Engineer: The site on this sigma-70 family RNA polymerase sigma factor mixes aromatic and aliphatic side chains with charges of both signs. How does a binder cover the greasy parts without stranding a charge?

The target is: MTNRHESSAEPPPRPGEPAEVPLEFTAFCELHRPRYLSYARVWLTEHSAAAVAVQQAFAEIAVHWRELMGSSNPTAHAWEILRGTVADHTRQATPAPDRHPADDDLAILHYVVGLAAPEIADVIGTDAASVAGRLRRTMLREASGW

The starting minibinder, our first parent, is: LSESDEELLYFASIVKMIVESPNIGKERKREIIDKFERKVKREAKDPELLKYLDEIVEKFKEKVEKQ

This is the structural model for those sequences.
């Protein structure tokens, strides 16, 4: 009567690790995985490398899950973990002069990934008006520089 | 310039940053340049801007192929 476990490919957890993750964490990962992966693929050429970076970020989020969920902005904290993990994997060059690194990520999410401002806000843990304002300000500055 | 044209110039600055990055592979850079080129052709309103951005696209392609 235990044949349902035969389809699981997951290895058993190590001693001292939780045997199961909270349902809330699983839902968080499923919600964010497609957009996190799309962002990571900008920086990491191989699709499998992008997937590894995202999985590593989720593993770190899992380690800090209780602290993160007690914070004032769990989504923003998780996004910063993903940004840092992708940067570690890419060894990203120094930011270009005249740019704020966070604003570069907003523009990447918008122009390269193709997300609208409300979708970006959901990914990075802020409100759509803030995203729209930051995109517009940076657009006006950068367009004038040409 | 129209707001659409200003958006294209901003996108151009993002593509430039990507092309200049040592950490992004050539195939990914080509894909992003192609996406930008399609958006330029679809949305540019000012004929002089279109010509300028077409030239910028070719410079981006040349730079990537020399890497």
């Amino acid at each position: 009567m235990t044949n349902r476990h035969e389809s699981s490919a997951e290895p058993p957890p190590r001693p001292g690790e939780p045997a199961e993750v909270p349902l809330e964490f699983t839902a968080f990962c499923e919600l964010h995985r497609p957009r996190y992966l799309s962002y990571a693929r900008v920086w990491l050429t191989e699709h499998s490398a992008a997937a590894v970076a995202v999985q590593q970020a989720f593993a770190e989020i899992a380690v800090h899950w209780r602290e993160l969920m007690g914070s004032s902005n769990p989504t923003a904290h998780a996004w910063e973990i993903l940004r840092g993990t992708v940067a570690d994997h890419t060894r990203q060059a120094t930011p270009a002069p005249d740019r704020h690194p966070a604003d570069d990520d907003l523009a990447i999410l918008h122009y390269v990934v193709g997300l609208a401002a409300p979708e970006i806000a959901d990914v990075i843990g802020t409100d759509a008006a803030s995203v729209a304002g930051r995109l517009r300000r940076t657009m006006l500055r950068e367009a004038s520089g040409w | 310039l129209s707001e659409s044209d200003e958006e294209l110039l901003y996108f151009a600055s993002i593509v430039k940053m990507i092309v200049e990055s040592p950490n992004i592979g050539k195939e990914r850079k080509r894909e992003i340049i192609d996406k930008f080129e399609r958006k330029v052709k679809r949305e540019a309103k000012d004929p002089e801007l279109l010509k300028y951005l077409d030239e910028i696209v070719e410079k981006f392609k040349e730079k990537v192929e020399k890497q």

Analyst: Its first helix lies along the target's Tyr111, Met139 and Trp146, while a loop and the second helix reach the target's Trp43 and Val112. Every structure and binding outcome here is computed, with nothing measured.

Engineer: What happens if the binder takes glutamate 3 to glycine, phenylalanine 11 to leucine and arginine 28 to tyrosine?

Analyst: The variant is predicted to bind more weakly, and its placement is uncertain. In the parent, Glu3 grazes the target's Met139, Phe11 rests on its Tyr111, and Arg28 sits near its Arg41. No single mutation can be blamed.

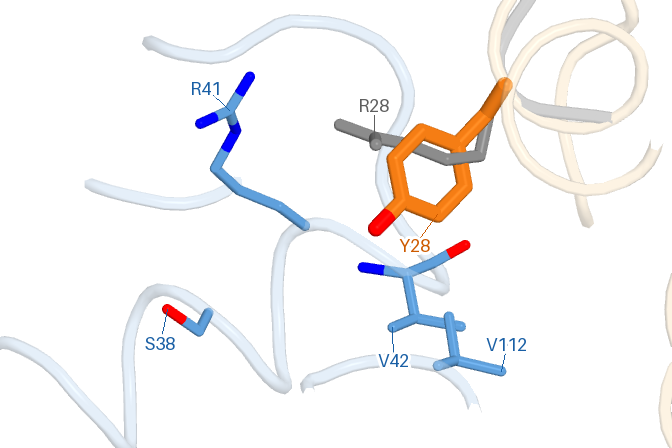
Arginine 28 to tyrosine, overlaid on the parent's pose near target Arg41 and Val42, with the old side chain gray, the new orange and the target blue. Dashes in these pictures mark polar contacts in a single prediction; some don't hold up in repeat predictions, and the text doesn't count them.

Engineer: And glutamate 20 to aspartate with arginine 28 to methionine?

Analyst: Predicted binding is stronger, making this the parent. Position 20 has no lasting contact either way. Met28 replaces a positive charge beside the target's Arg41 with a neutral chain lying against Arg41 and Val42. That plausibly relieves repulsion, though the mutations are not separated.

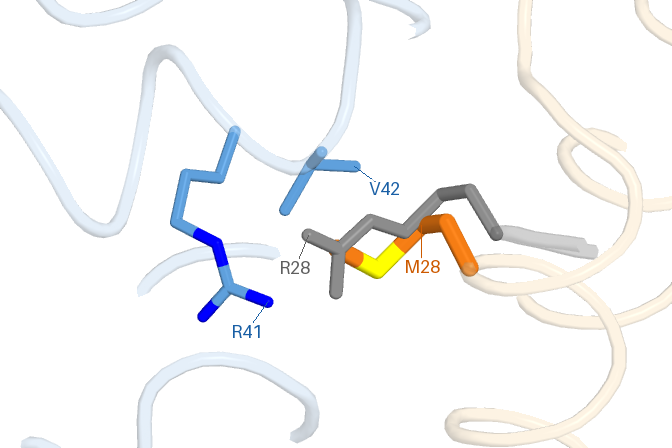
Arginine 28 to methionine, beside target Arg41 and Val42.

Engineer: What about alanine 12 to glutamine?

Analyst: It is predicted to be strongly deleterious, with no reliable pose. Ala12 sits against the target's Trp146, where a longer, polar chain may not fit.

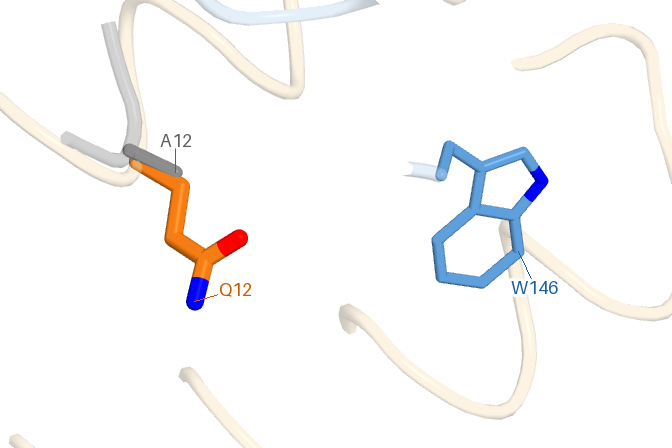
Alanine 12 to glutamine, beside target Trp146.

Engineer: Methionine 17 to isoleucine?

Analyst: This variant is predicted to bind more weakly. Methionine reaches the target's Asp104 and Ile108, whereas the shorter, branched isoleucine meets its Arg99 instead. Giving up that coverage may be the cost in this parent.

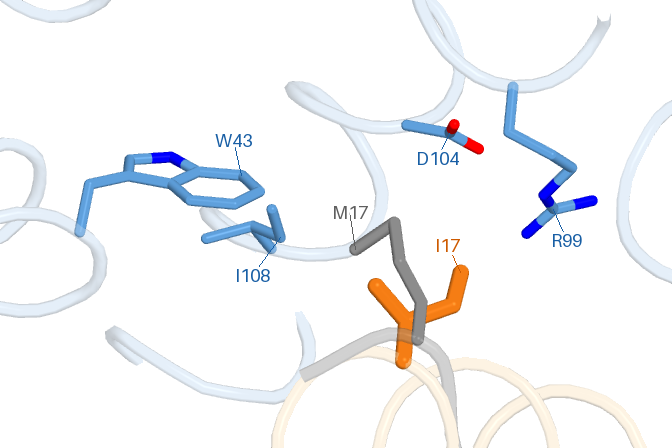
Methionine 17 to isoleucine, among target Arg99, Asp104 and Ile108.

Engineer: How does isoleucine 32 to leucine fare?

Analyst: Predicted binding is much weaker, and the binder has no dependable placement. Ile32 nestles against the target's Val112. Leucine is equally large but branches farther out, so shape probably matters here.

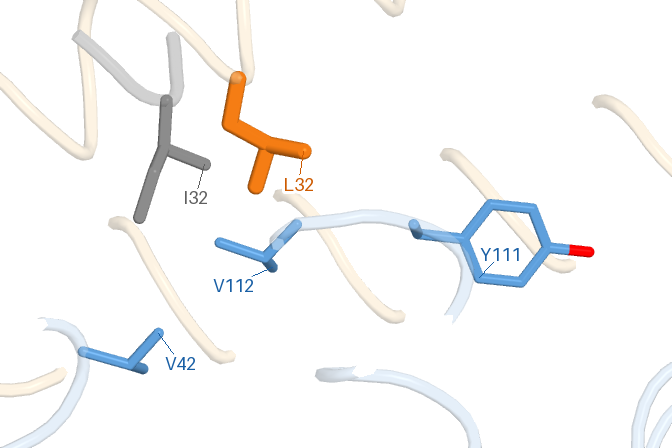
Isoleucine 32 to leucine, near target Val42, Tyr111 and Val112.

Engineer: Valine 15 to alanine?

Analyst: It is predicted to be beneficial and is carried forward. Neither side chain steadily touches the target. Elsewhere, the binder's Asn23 gains contact with the target's Arg91, and its Ile24 leaves the target's Val42. These shifts do not clearly explain the gain.

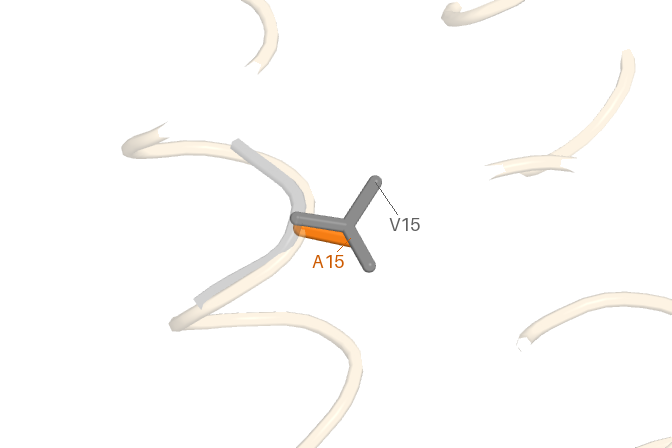
Valine 15 to alanine, with no target residue close enough to draw.

Engineer: What of tyrosine 10 to glutamate with alanine 12 to glutamine?

Analyst: The pair is predicted to bind far more weakly. Tyr10 spans the target's Ala107, Tyr111, Thr138, Met139 and Glu142. Glutamate keeps most of these and adds hydrogen bonds, but brings a negative charge near Glu142. Gln12 loses alanine's contact with the target's Trp146, as the binder's Leu9 and Ser13 lose their hydrogen bonds to it. Gln12 is already unfavorable alone, so Glu10's share is unclear.

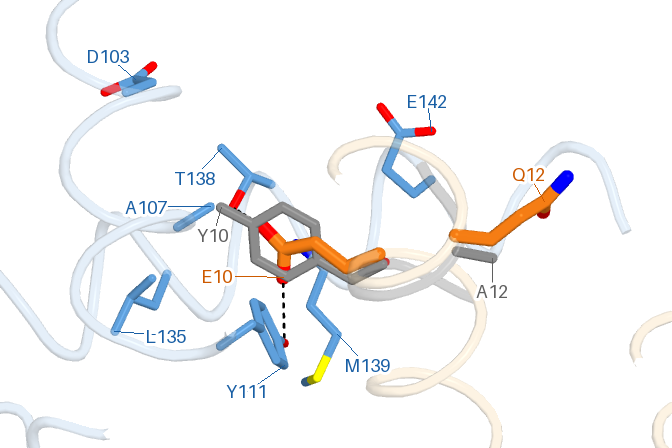
Tyrosine 10 to glutamate and alanine 12 to glutamine, with target Tyr111, Thr138, Met139 and Glu142.

Engineer: Asparagine 23 to glycine?

Analyst: Much weaker binding is predicted, without a trustworthy pose. Asn23 lies in the binder's loop, against the target's Arg91 and Gln92. Glycine may leave that loop too flexible.

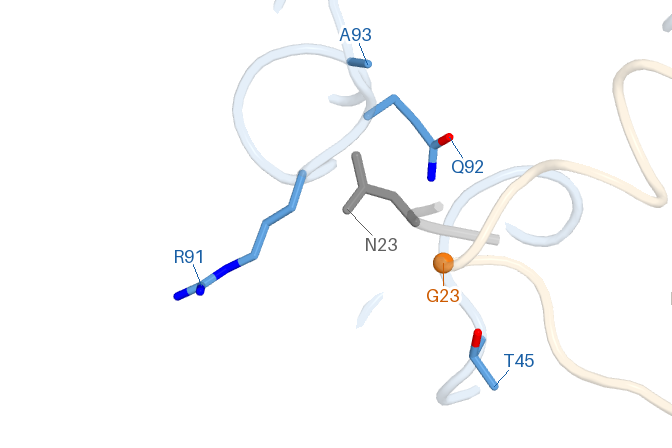
Asparagine 23 to glycine, near target Arg91 and Gln92.

Engineer: Suppose we pair tyrosine 10 to glutamate with isoleucine 14 to leucine.

Analyst: That is predicted to be strongly deleterious. Leu14 extends from the target's Ala107 to its Ile108 and Tyr111, but Glu10 retains only Tyr111. The binder shifts, and its Glu6 and Glu7 leave the target's Met139. Either mutation could drive that displacement.

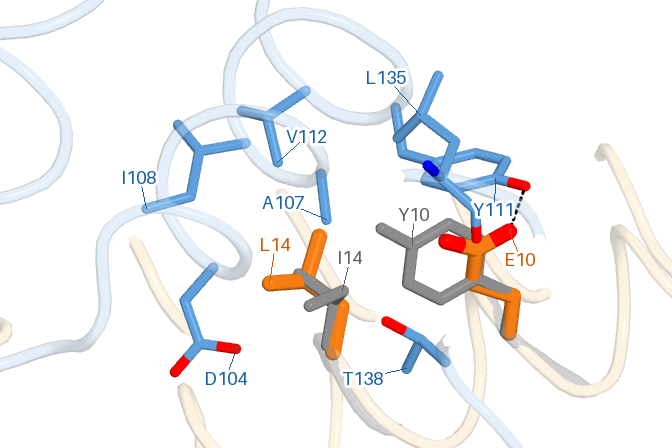
Tyrosine 10 to glutamate and isoleucine 14 to leucine, with the old binder overlaid on the new pose near target Ala107, Ile108 and Tyr111.

Engineer: Glutamate 6 to threonine with valine 19 to leucine?

Analyst: Predicted binding is far weaker. Position 6 keeps the target's Met139 but loses its Ala143, while position 19 makes no steady contact before or after. The binder's Ser13 also leaves the target's Glu142. Threonine suits helices poorly, which might contribute, but the cause is unresolved.

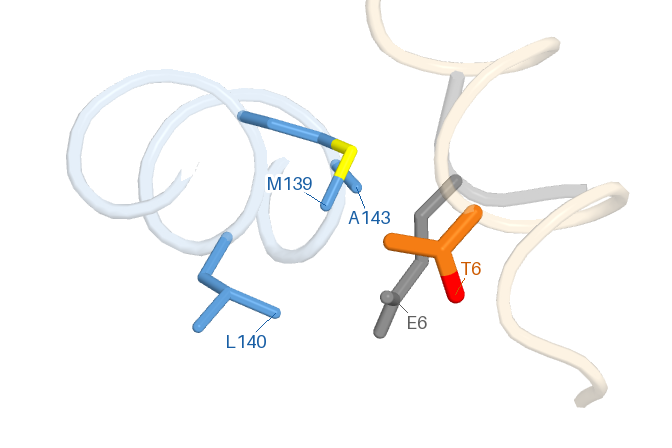
Glutamate 6 to threonine, near target Met139 and Ala143.

Engineer: What does methionine 17 to isoleucine do now that the parent has Ala15?

Analyst: Here it is predicted to bind much more weakly. Methionine again covers the target's Asp104 and Ile108, and without it no convincing pose emerges.

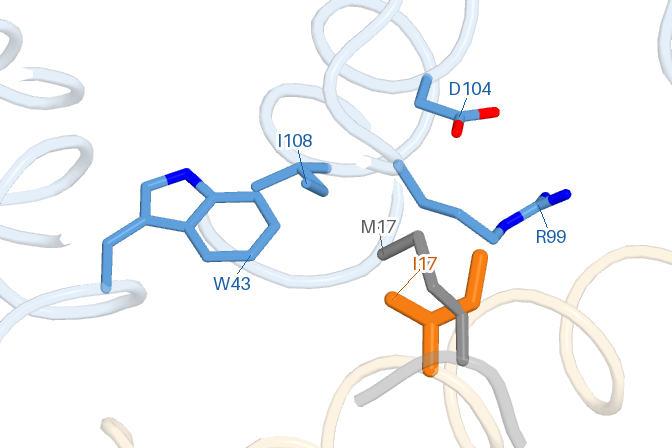
Methionine 17 to isoleucine, near target Trp43, Asp104 and Ile108.

Engineer: Tyrosine 10 to lysine with asparagine 23 to glutamine?

Analyst: Together they are predicted to be strongly deleterious, leaving the pose uncertain. A charge replaces the ring beside the target's Tyr111 and Met139, and the loop residue facing its Arg91 and Gln92 lengthens. Their effects cannot be separated.

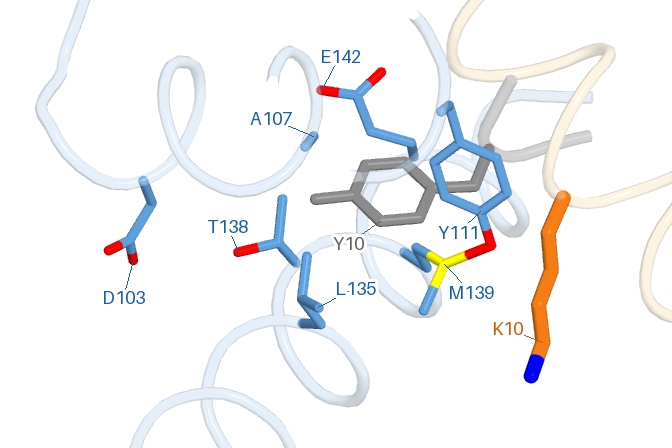
Tyrosine 10 to lysine, near target Tyr111, Met139 and Glu142.

Engineer: And methionine 17 to serine, isoleucine 18 to leucine and asparagine 23 to glutamate?

Analyst: This variant is predicted to bind far more tightly and becomes the parent. Ser17 only brushes the target's Arg99, but Leu18 takes over its Ile108, where Ile18 merely skimmed its Val42 and Val112. Position 23 trades the target's Arg91 and Gln92 for Trp43, Thr90 and Thr94. The binder's Glu3 loses a salt bridge to the target's Arg136. Leu18 may make methionine dispensable, though the credit belongs to the combination.

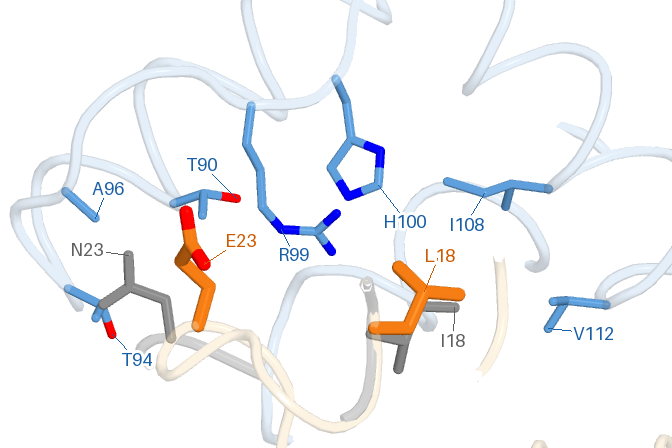
Asparagine 23 to glutamate and isoleucine 18 to leucine, with target Thr90, Thr94, Ile108 and Val112.

Engineer: Glutamate 6 to leucine with serine 17 to isoleucine?

Analyst: Stronger binding is predicted, and both are kept. Leu6 gives up the target's Ala143 but offers its Met139 a nonpolar partner, and Ile17 settles against its Arg99. The binder's Glu3 regains its salt bridge, while its Ile14 and Leu18 pick up the target's Asp104 and Trp43, respectively. Isoleucine may be acceptable now because it replaces serine, with Ile108 already covered.

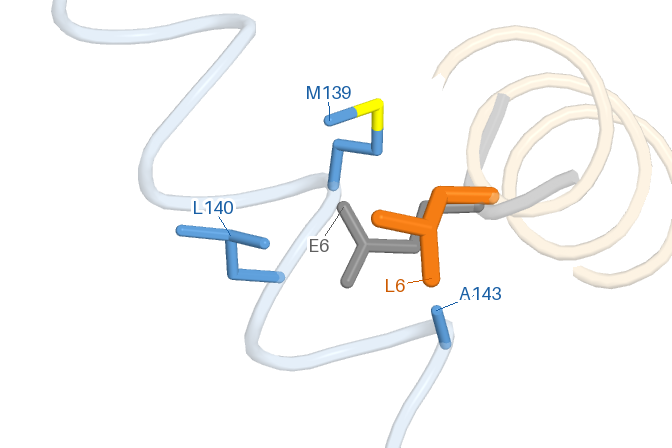
Glutamate 6 to leucine, beside target Met139 and Ala143.

Engineer: Glutamate 23 to alanine?

Analyst: It is predicted to be neutral, so Glu23 stays. Alanine exchanges the target's Trp43 and Thr90 for Gln92, suggesting that glutamate's charge is not essential.

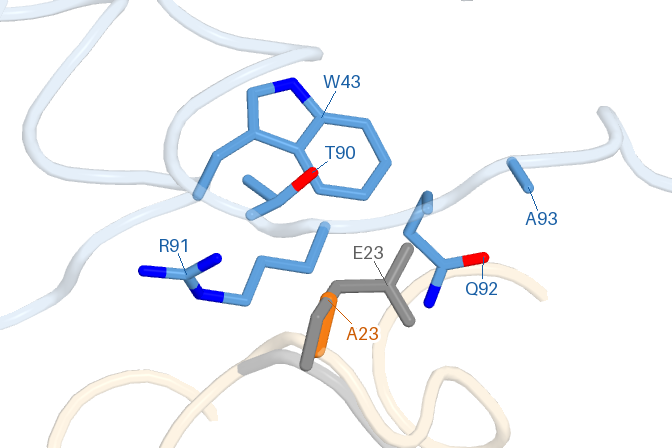
Glutamate 23 to alanine, near target Trp43, Thr90 and Gln92.

Engineer: Tyrosine 10 to threonine?

Analyst: Predicted binding is about unchanged, and Tyr10 stays. Threonine keeps the target's Tyr111, Met139 and Glu142 while losing Ala107, Leu135 and Thr138. The binder's Glu7 adds a hydrogen bond to that Tyr111, perhaps compensating. Despite its broad footprint, the ring seems replaceable in this parent.

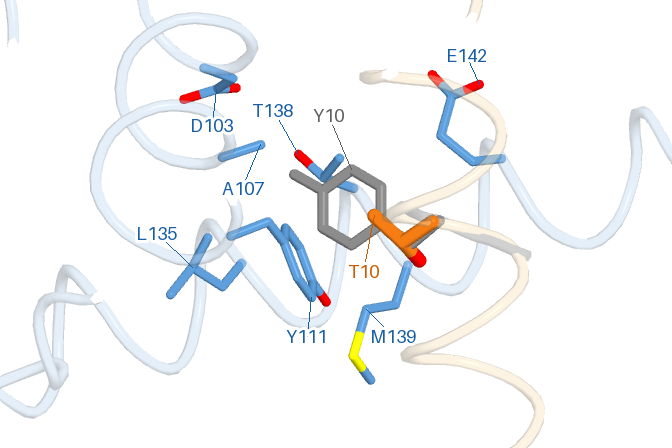
Tyrosine 10 to threonine, near target Tyr111, Met139 and Glu142.

Engineer: Which design comes out best overall?

Analyst: The one with Leu6, Ala15, Ile17, Leu18, Asp20, Glu23 and Met28. It has a confidently modelled interface and is predicted to bind far more tightly than the start.

Its sequence is: LSESDLELLYFASIAKILVDSPEIGKEMKREIIDKFERKVKREAKDPELLKYLDEIVEKFKEKVEKQ

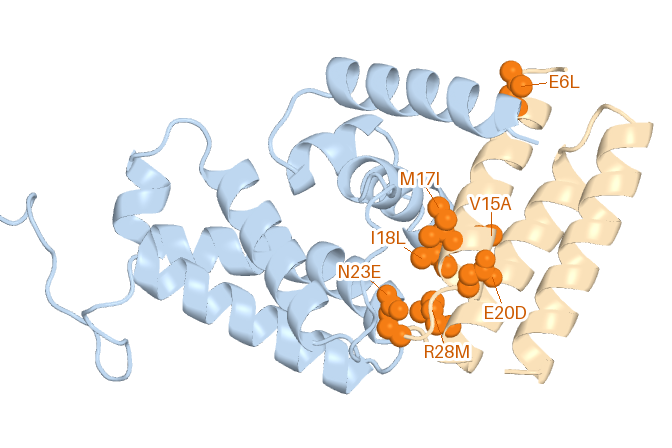
The final complex, with the target pale blue, the binder pale orange and side chains that differ from the start as orange spheres.

Engineer: So what does this target want?

Analyst: The predictions favor nonpolar coverage: small Ala12 against the target's Trp146, Ile32 against its Val112, and Met17 or Leu18 against its Ile108. Leu6 by the target's Met139 and neutral Met28 by its Arg41 also feature, though each arrives with another mutation. Away from the interface, alanine is preferred to valine at binder position 15.

Uncharged tyrosine or threonine suits binder position 10, while charged replacements appear only in pairs predicted to bind more weakly. Loop position 23 accepts glutamate or alanine. The predictions argue against glycine there, glutamine at 12, leucine at 32, and removing Met17 unless another side chain covers the target's Ile108.